The target was phosphoglycolate phosphatase from Mesorhizobium sp., possibly just one domain of it: MQLAASGILSATPGAVELLQWLSIPFCVASNTSRFELIHRMRAANLLGLVGSRFFSSDDIGVRKPDPSVLLLAAEIMGVSARECLVIEDSVIGLSAARNANMRYCAFGGARHHTSRLRNDLRTFEPEALLLNLAELKGLLCPM

The starting binder was a nanobody (VHH) of 113 residues: QVQLQESGGGLVQPGGSLRLSCAASGTTFGGNAKGWYRQAPGKERELVASIFRTGYIGYAESVEGRFTISRDNVKNTLYLQMNSLKPEDTAMYYCRDYLSGSWGQGTQVTVSS

This is the structural model for those sequences.
């Protein structure tokens, strides 16, 4: 299994299309409260695609950059950390992925993202800095 | 469902020690993620310590250096060694199995000055 994405997908163009295309297991893991995460996913038409595969740091009681929410997600999804790919648009989220010993890509293509943010994300040496979520298709095994 | 039973709580003086135990039954204990939480009267339940299949261990700042989480896979038992106890540690302590979402019934720890 390749674990895709944290909570950035709820506001990102192309997220629905990406999740519909994916042939690997995916989930959402976020510092957002469970209630707010459900709300955001519903508003973005993602809730039906994600189903019950979402995890809130509030359910655990510790927030990113602590890796716990990512480690819990991997355990519930039945995969090892090394089998996971994390997509994040924040330094805090990339820190959590690194602390979890997971692979990660950065996303820096939203309208509110700045060159400063993209430079900060690059310092984590992600496998890619995505400007468009569709670019992830080229990184994953197309199915 | 996983059933969890805590034990080892009690009354202790400041500076004392206690070891809490949580016996798990029902499903494979097997090293899946578990945690200890506590709830003082009038406060929200808070994370104390967690242990994951990867071996990652997390502690709340307030207990780091004083508390140690561990487990014994043969006995299917989770432990919390609590040293240098303070009145602020007074709470009901719960263990949690993250895979099932189950909680134990709790064990009271009281640290009286």
């Amino acid at each position: 299994m390749q674990l895709a994405a944290s909570g950035i997908l709820s506001a990102t163009p192309g997220a629905v299309e990406l999740l519909q295309w994916l042939s690997i297991p995916f989930c959402v893991a976020s510092n957002t409260s469970r209630f707010e995460l459900i709300h955001r996913m519903r508003a973005a038409n993602l809730l039906g695609l994600v189903g019950s595969r979402f995890f809130s740091s509030d359910d655990i009681g510790v927030r990113k950059p602590d890796p716990s929410v990512l480690l819990l997600a991997a355990e519930i999804m039945g995969v090892s950390a090394r089998e996971c790919l994390v997509i994040e648009d924040s330094v805090i989220g990339l820190s959590a992925a690194r602390n979890a010993n997971m692979r990660y890509c950065a996303f820096g293509g939203a309208r509110h993202h700045t060159s400063r943010l993209r430079n900060d994300l690059r310092t984590f040496e992600p496998e890619a800095l995505l400007l468009n979520l569709a670019e992830l298709k080229g990184l994953l095994c197309p199915m | 469902q996983v059933q969890l039973q805590e034990s080892g709580g009690g009354l202790v003086q400041p500076g004392g020690s206690l070891r809490l135990s949580c016996a798990a039954s029902g499903t494979t204990f097997g090293g899946n993620a578990k945690g200890w939480y506590r709830q003082a009267p009038g406060k929200e339940r808070e994370l104390v310590a967690s242990i994951f299949r990867t071996g990652y261990i997390g502690y709340a700042e307030s207990v780091e250096g004083r508390f140690t989480i561990s487990r014994d896979n043969v006995k299917n038992t989770l432990y919390l060694q609590m040293n240098s106890l303070k009145p602020e540690d007074t709470a009901m302590y719960y263990c949690r199995d993250y895979l099932s979402g189950s909680w134990g019934q709790g064990t009271q720890v009281t640290v009286s000055s």

Residues are numbered sequentially along each chain, not by an antibody scheme. The site on the target combined helical residues (Asp59, Ile60, Pro67, Ser68, Leu71, Leu72, Glu75 and Ile76) with loop residues (Gly61, Val62 and Asp66), offering both nonpolar surface and acidic side chains. The nanobody met it with all three CDR loops and with its framework, where Tyr37 lay against the target's Ile60 and hydrogen-bonded to its backbone, and Leu47 covered the target's Gly61 and Val62. Nothing here was made or tested, so all structures and binding effects are computed predictions. Each mutant was built on the current lead, the best design up to that point.

The first substitution, Y98A, fell in CDR3, where the binder's Tyr98 rested against the target's Leu72. Benchmarked against the starting design, the mutant ranked far lower for predicted binding. It could not be placed confidently on the target. Alanine leaves only a methyl group where a ring had been, which probably uncovered nonpolar surface that the interface relied on.

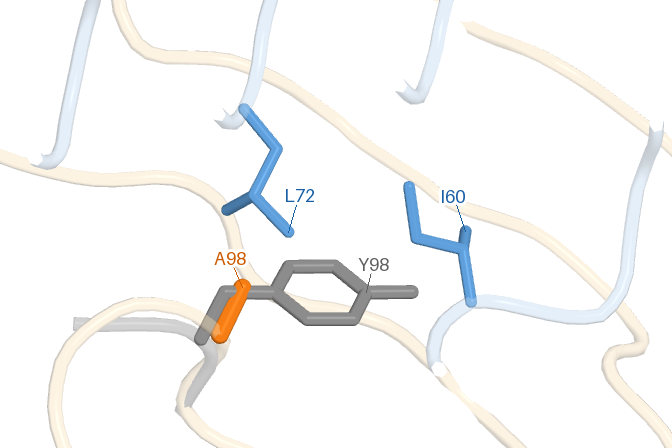
Y98A is laid onto the earlier design's pose near the target's Ile60 and Leu72, with the old side chain gray, the new one orange and target residues blue. In every panel, a dashed line is a polar contact in that particular model; the text goes by what most predictions agree on, which may be fewer bonds.

Y56F removed the hydroxyl from Tyr56 in CDR2, a residue that hydrogen-bonded to the target's Asp66 and lay against Asp66, Pro67 and Leu71. Applied to the current lead, Y56F was roughly binding-neutral in the prediction and was not adopted. Phenylalanine lost touch with Asp66 but still covered Pro67 and Leu71, suggesting that the ring contributed more than the hydrogen bond.

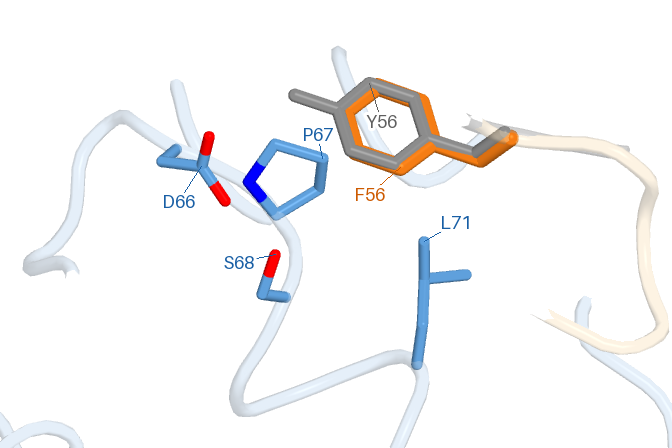
Y56F is shown with the target's Asp66, Pro67, Ser68 and Leu71.

L99Y put an aromatic side chain in place of CDR3's Leu99, which contacted the target's Ile76. The predicted effect on binding was favorable, and this mutant became the current lead. Tyrosine kept the Ile76 contact, while the binder's Arg96 gained a salt bridge to the target's Asp59. The benefit may therefore have been indirect, arising from a small adjustment of the loop.

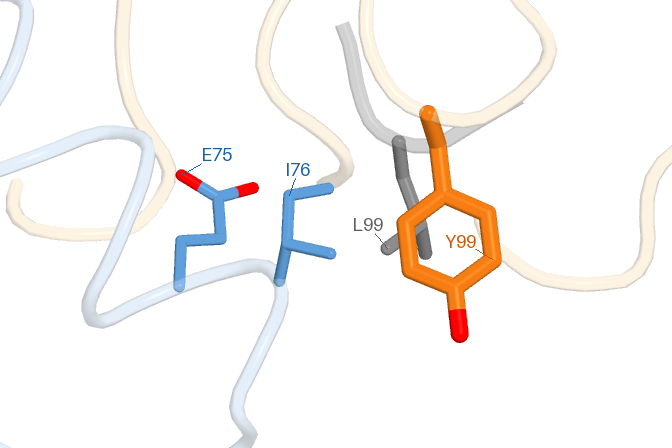
L99Y is shown with the target's Glu75 and Ile76.

S50D introduced an acid at Ser50 in CDR2, which only grazed the target's Ser68. Predicted binding deteriorated sharply, and no reliable arrangement of the complex emerged. A carboxylate is costly to shield from water, and this one probably sat in a tight space facing an already acidic site. A residue with little contact can still be a poor place for a charge.

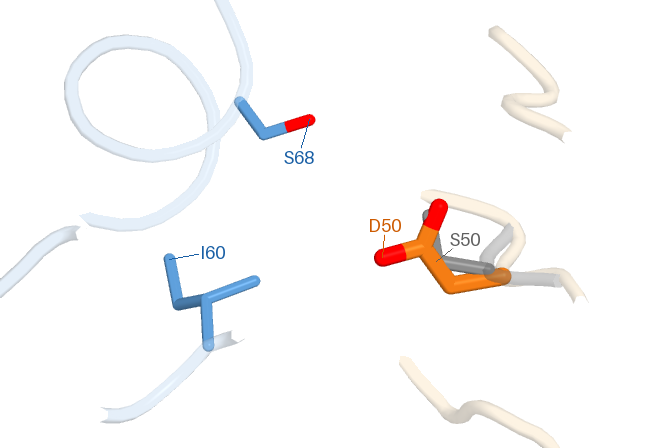
S50D is laid onto the earlier design's pose beside the target's Ile60 and Ser68.

Y56Q exchanged the binder's Tyr56, then hydrogen-bonded to the target's Asp66 and resting on Pro67 and Leu71, for a flexible amide. With Y56Q included, the binder was expected to underperform the current lead by a wide margin. Its position on the target became uncertain. Glutamine can donate hydrogen bonds, but it presumably could not replace the flat surface that tyrosine and phenylalanine share.

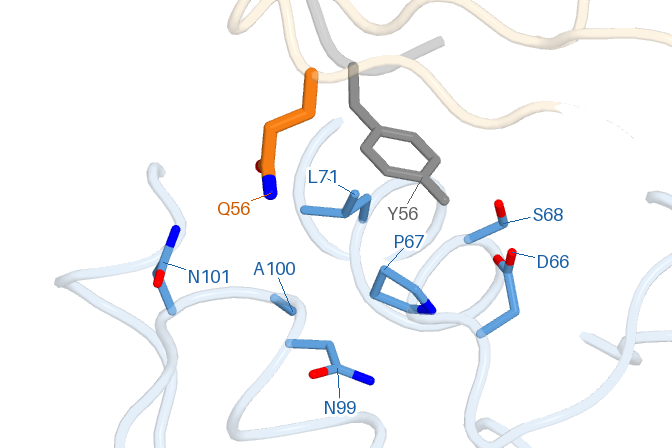
Y56Q is shown with target residues including Asp66, Pro67, Ser68 and Leu71.

F52N changed Phe52 in CDR2, whose ring spanned the target's Ser68, Leu71 and Leu72. When modeled, it appeared to impair binding severely, leaving no trustworthy complex. A short polar side chain is a poor partner for leucines, and losing the broad ring likely opened a gap in the middle of the interface.

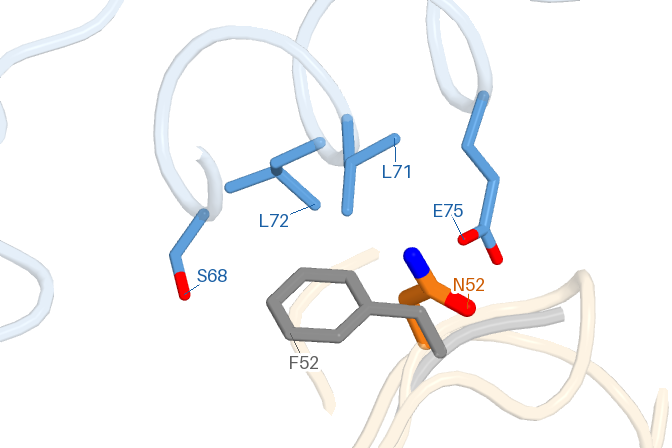
F52N is laid onto the earlier design's pose near the target's Ser68, Leu71, Leu72 and Glu75.

Y56N placed a shorter amide at the binder's Tyr56, which still linked the target's Asp66 to the Pro67 and Leu71 patch. Against the current lead, the mutant ranked far lower for predicted binding, and its docking was unresolved. Like glutamine, asparagine offered polar groups where a ring was apparently needed.

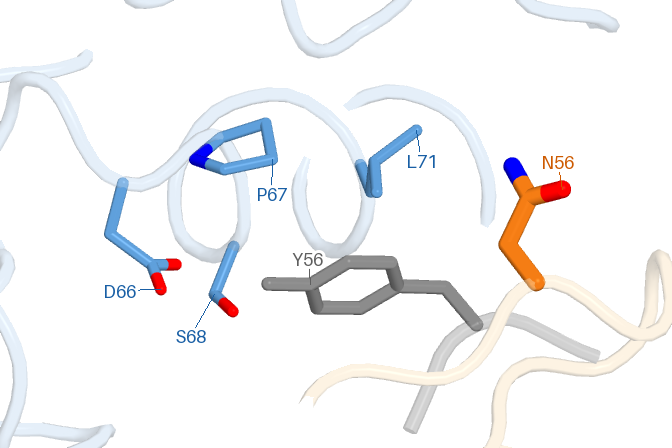
Y56N is shown with the target's Asp66, Pro67, Ser68 and Leu71.

Y99T shrank the binder's Tyr99, in contact with the target's Ile76, to a small branched residue. Applied to the current lead, Y99T was predicted to favor binding, and it was carried forward. Threonine still touched Ile76, and the salt bridge from the binder's Arg96 to the target's Asp59 persisted. Leucine, tyrosine and threonine had all reached Ile76, so the contacts did not explain their order, although bulk was evidently unnecessary.

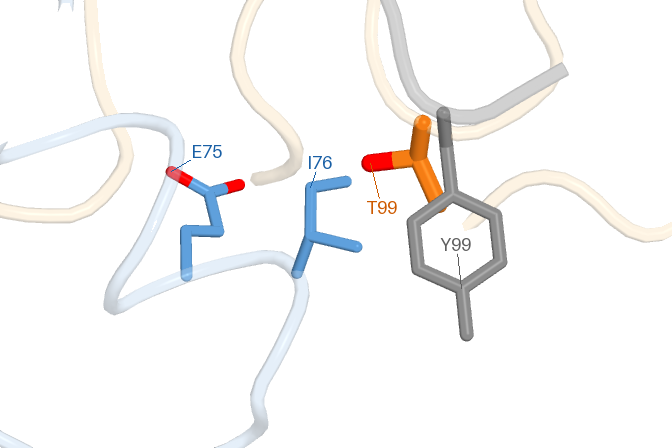
Y99T is shown with the target's Glu75 and Ile76.

R96Y replaced Arg96 in CDR3, which hydrogen-bonded to the backbone of the target's Asp59 and paired with its charge. The computed effect on binding was strongly detrimental, and no dependable binding geometry was found. Tyrosine has neither the positive charge nor the flexible reach of arginine, so the binder probably lost its hold on this end of the site.

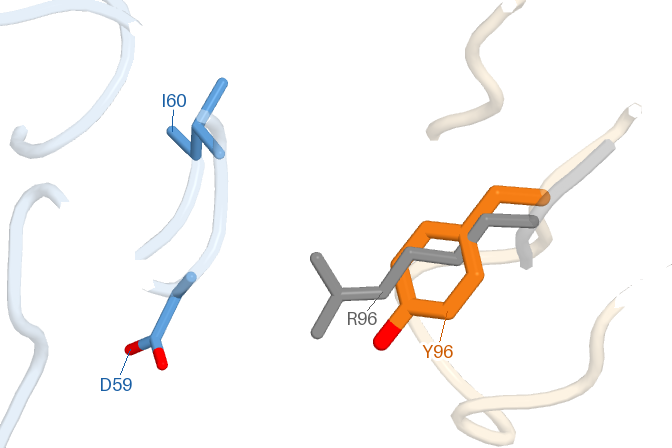
R96Y is shown with the target's Asp59 and Ile60.

Y98R brought a positive charge to the binder's Tyr98, which by then lay against both Ile60 and Leu72 of the target. Predicted binding deteriorated greatly, with no well-defined placement of the nanobody. Although the site carried several acids, this position faced hydrocarbon. Together with Y98A, the result suggested a need for a large, uncharged surface, which length alone could not supply.

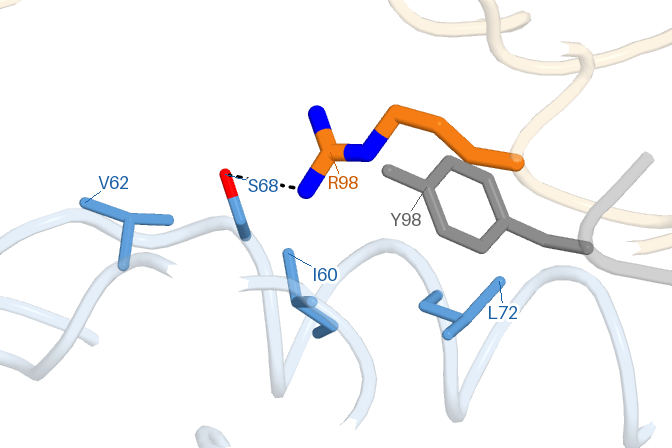
Y98R is shown with the target's Ile60, Val62, Ser68 and Leu72.

A33N enlarged Ala33 in CDR1, whose backbone hydrogen-bonded to the target's Glu75. Carrying A33N, the binder was expected to fall far short of the current lead. The complex could not be modeled with confidence. Asparagine has the same backbone groups as alanine, so the likely trouble was its larger polar side chain crowding the close approach that the hydrogen bond required.

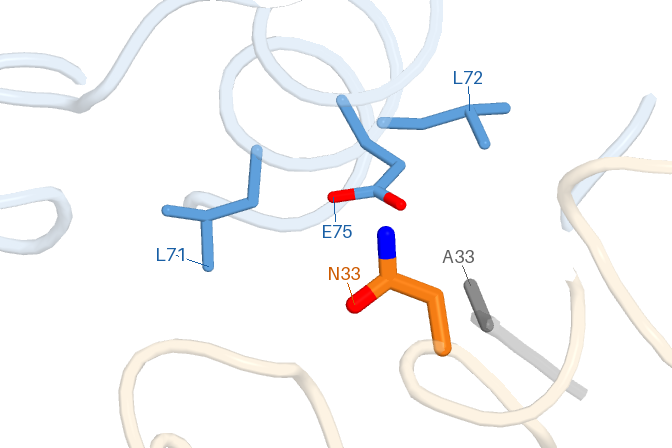
A33N is shown with the target's Leu71, Leu72 and Glu75.

Y56N was then tried on the Thr99 background, where the binder's Tyr56 hydrogen-bonded to the target's Asp66 and touched Asp66, Pro67 and Leu71. In the model it again appeared to impair binding heavily, and no convincing complex formed. The change in CDR3 had apparently done nothing to relieve the need for a ring in CDR2.

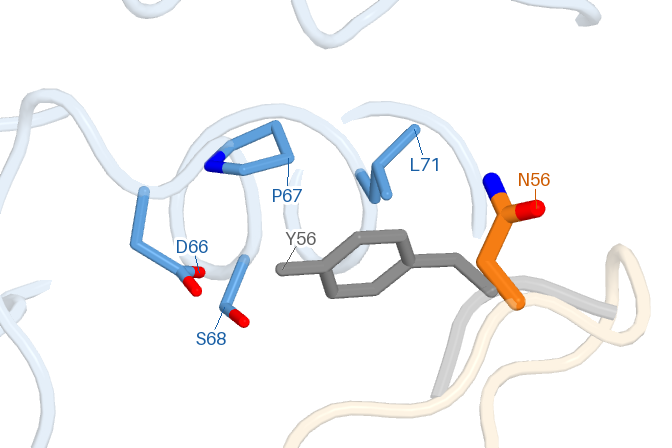
Y56N is laid onto the earlier design's pose near the target's Asp66, Pro67, Ser68 and Leu71.

T54V swapped a hydroxyl for a methyl group at Thr54 in CDR2, which just brushed the target's Leu71. Benchmarked against the current lead, the mutant ranked higher for predicted binding and took its place. Valine's contact with Leu71 was similarly marginal. A nonpolar group of the same shape may have suited the edge of the leucine patch, but no new contact accounted for the gain.

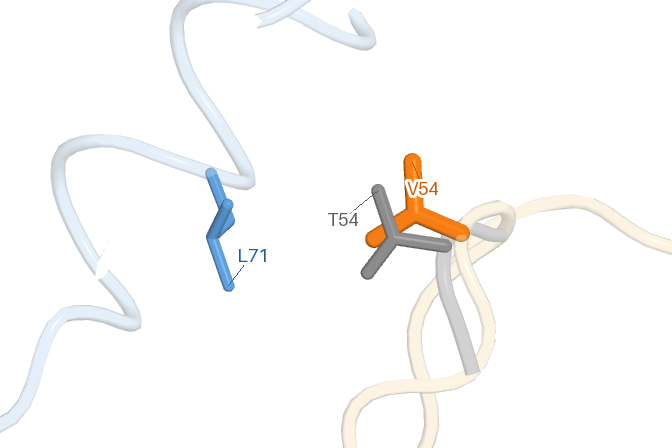
T54V is shown with the target's Leu71.

Y56W offered a larger ring system in place of the binder's Tyr56, which bonded to the target's Asp66 and covered Pro67 and Leu71. Applied to the current lead, Y56W was predicted to disfavor binding, and it was set aside. Tryptophan kept the Pro67 and Leu71 contacts but lost the hydrogen bond, and the salt bridge between the binder's Arg96 and the target's Asp59 also disappeared. Phenylalanine had given up the same hydrogen bond at little cost, so the extra bulk may have been responsible, nudging the binder out of position.

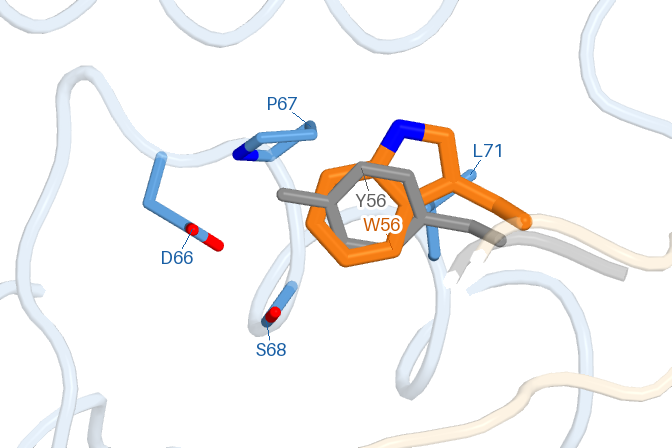
Y56W is shown with the target's Asp66, Pro67, Ser68 and Leu71.

F52P put proline at the binder's Phe52, the partner of the target's Ser68, Leu71 and Leu72. The modeled effect on binding was severely detrimental, and the nanobody had no clear position on the target. Proline is largely nonpolar but probably could not reach across the leucines, and its constrained backbone may also have distorted CDR2.

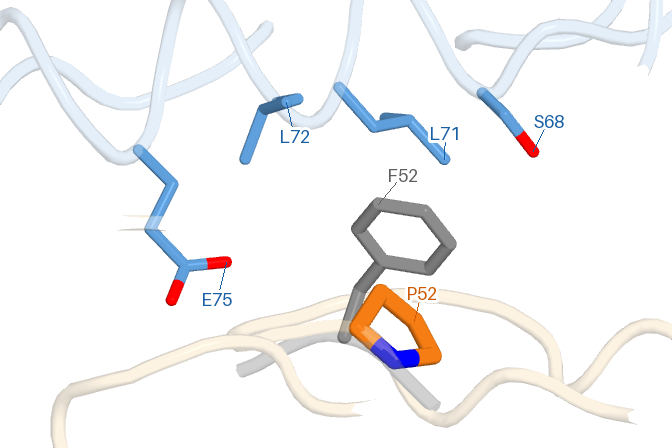
F52P is laid onto the earlier design's pose near the target's Ser68, Leu71, Leu72 and Glu75.

Y56L substituted an aliphatic side chain for the binder's Tyr56, with its hydrogen bond to the target's Asp66 and its contacts with Pro67 and Leu71. Computed binding deteriorated steeply, and no credible complex was obtained. Hydrophobicity alone was apparently insufficient. Aromatic rings stack well against proline, which may explain why only aromatic residues here preserved a defined interface.

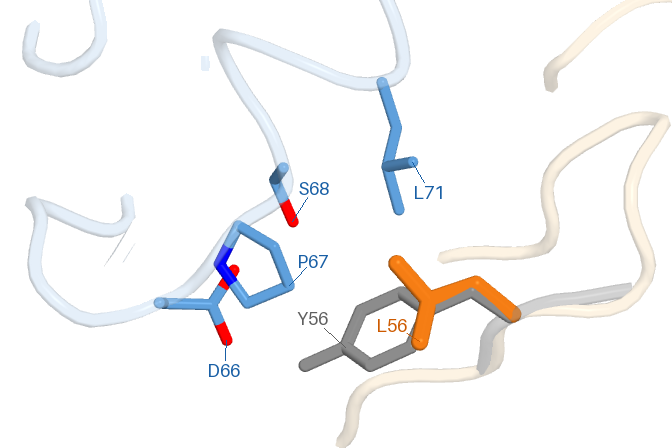
Y56L is shown with the target's Asp66, Pro67, Ser68 and Leu71.

R53P altered Arg53 in CDR2, which lay against the target's Glu75 and held it through both a salt bridge and a backbone hydrogen bond. With R53P included, the binder was expected to trail the current lead badly, and its binding mode was undetermined. Proline removes the charge and the backbone NH while also restricting the loop. Any of these could have mattered, and this mutant could not separate them.

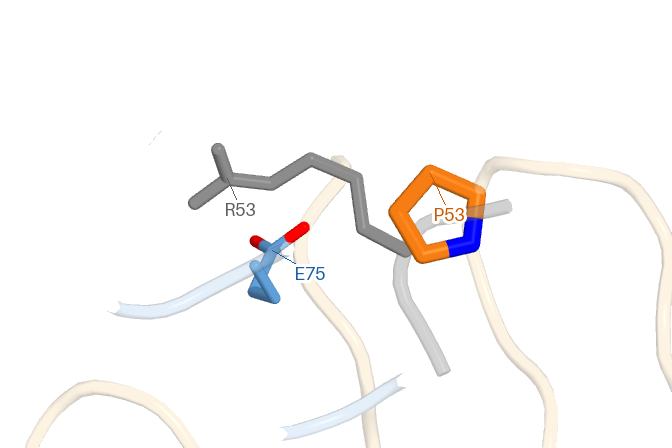
R53P is shown with the target's Glu75.

F52L put a branched hydrocarbon at the binder's Phe52, where the ring lay across the target's Ser68, Leu71 and Leu72. Once modeled, it appeared to weaken binding drastically, without yielding a reliable complex. Leucine was a milder change than asparagine or proline yet fared poorly too, which pointed to the ring's size and flatness as the important features.

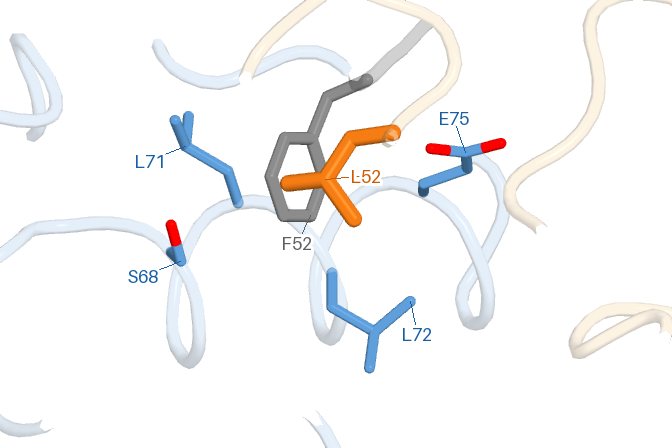
F52L is shown with the target's Ser68, Leu71, Leu72 and Glu75.

The best design overall was the lead established by T54V: QVQLQESGGGLVQPGGSLRLSCAASGTTFGGNAKGWYRQAPGKERELVASIFRVGYIGYAESVEGRFTISRDNVKNTLYLQMNSLKPEDTAMYYCRDYTSGSWGQGTQVTVSS

It differed from the start by T54V and L99T, the latter reached by way of tyrosine. Its predicted binding was far better than that of the starting design, and its interface was modeled with confidence.

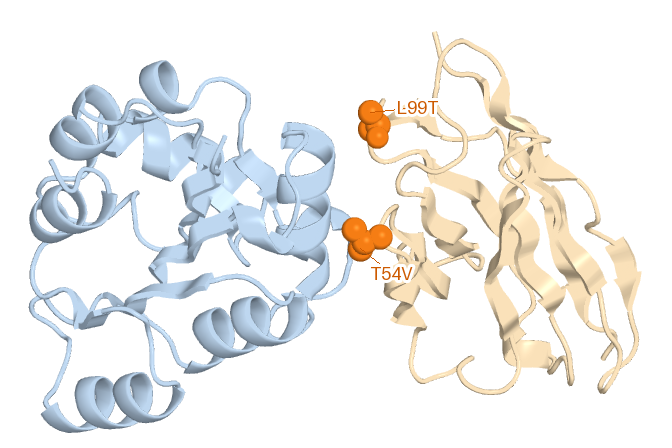
The whole final complex is shown with the target pale blue, the binder pale orange and the side chains that differ from the start as orange spheres.

Taken together, the predictions favored a binder that covered the target's nonpolar surface with aromatic rings: Phe52 over Ser68, Leu71 and Leu72, Tyr98 over Ile60 and Leu72, and tyrosine or phenylalanine at position 56 over Pro67 and Leu71. Around these, they favored keeping the binder's Arg53 opposite Glu75, its Arg96 opposite Asp59, and a small Ala33 with its backbone within reach of Glu75. The framework's Tyr37 and Leu47 retained their contacts with the target's Ile60 to Val62, but were never varied.

The modeled gains came at lightly engaged binder positions, with valine preferred at 54 and threonine at 99. The predictions argued against replacing the rings with small, polar, charged or aliphatic residues, and against enlarging position 56 to tryptophan. They also disfavored an acid at 50, asparagine at 33, proline at 52 or 53, and giving up either interface arginine.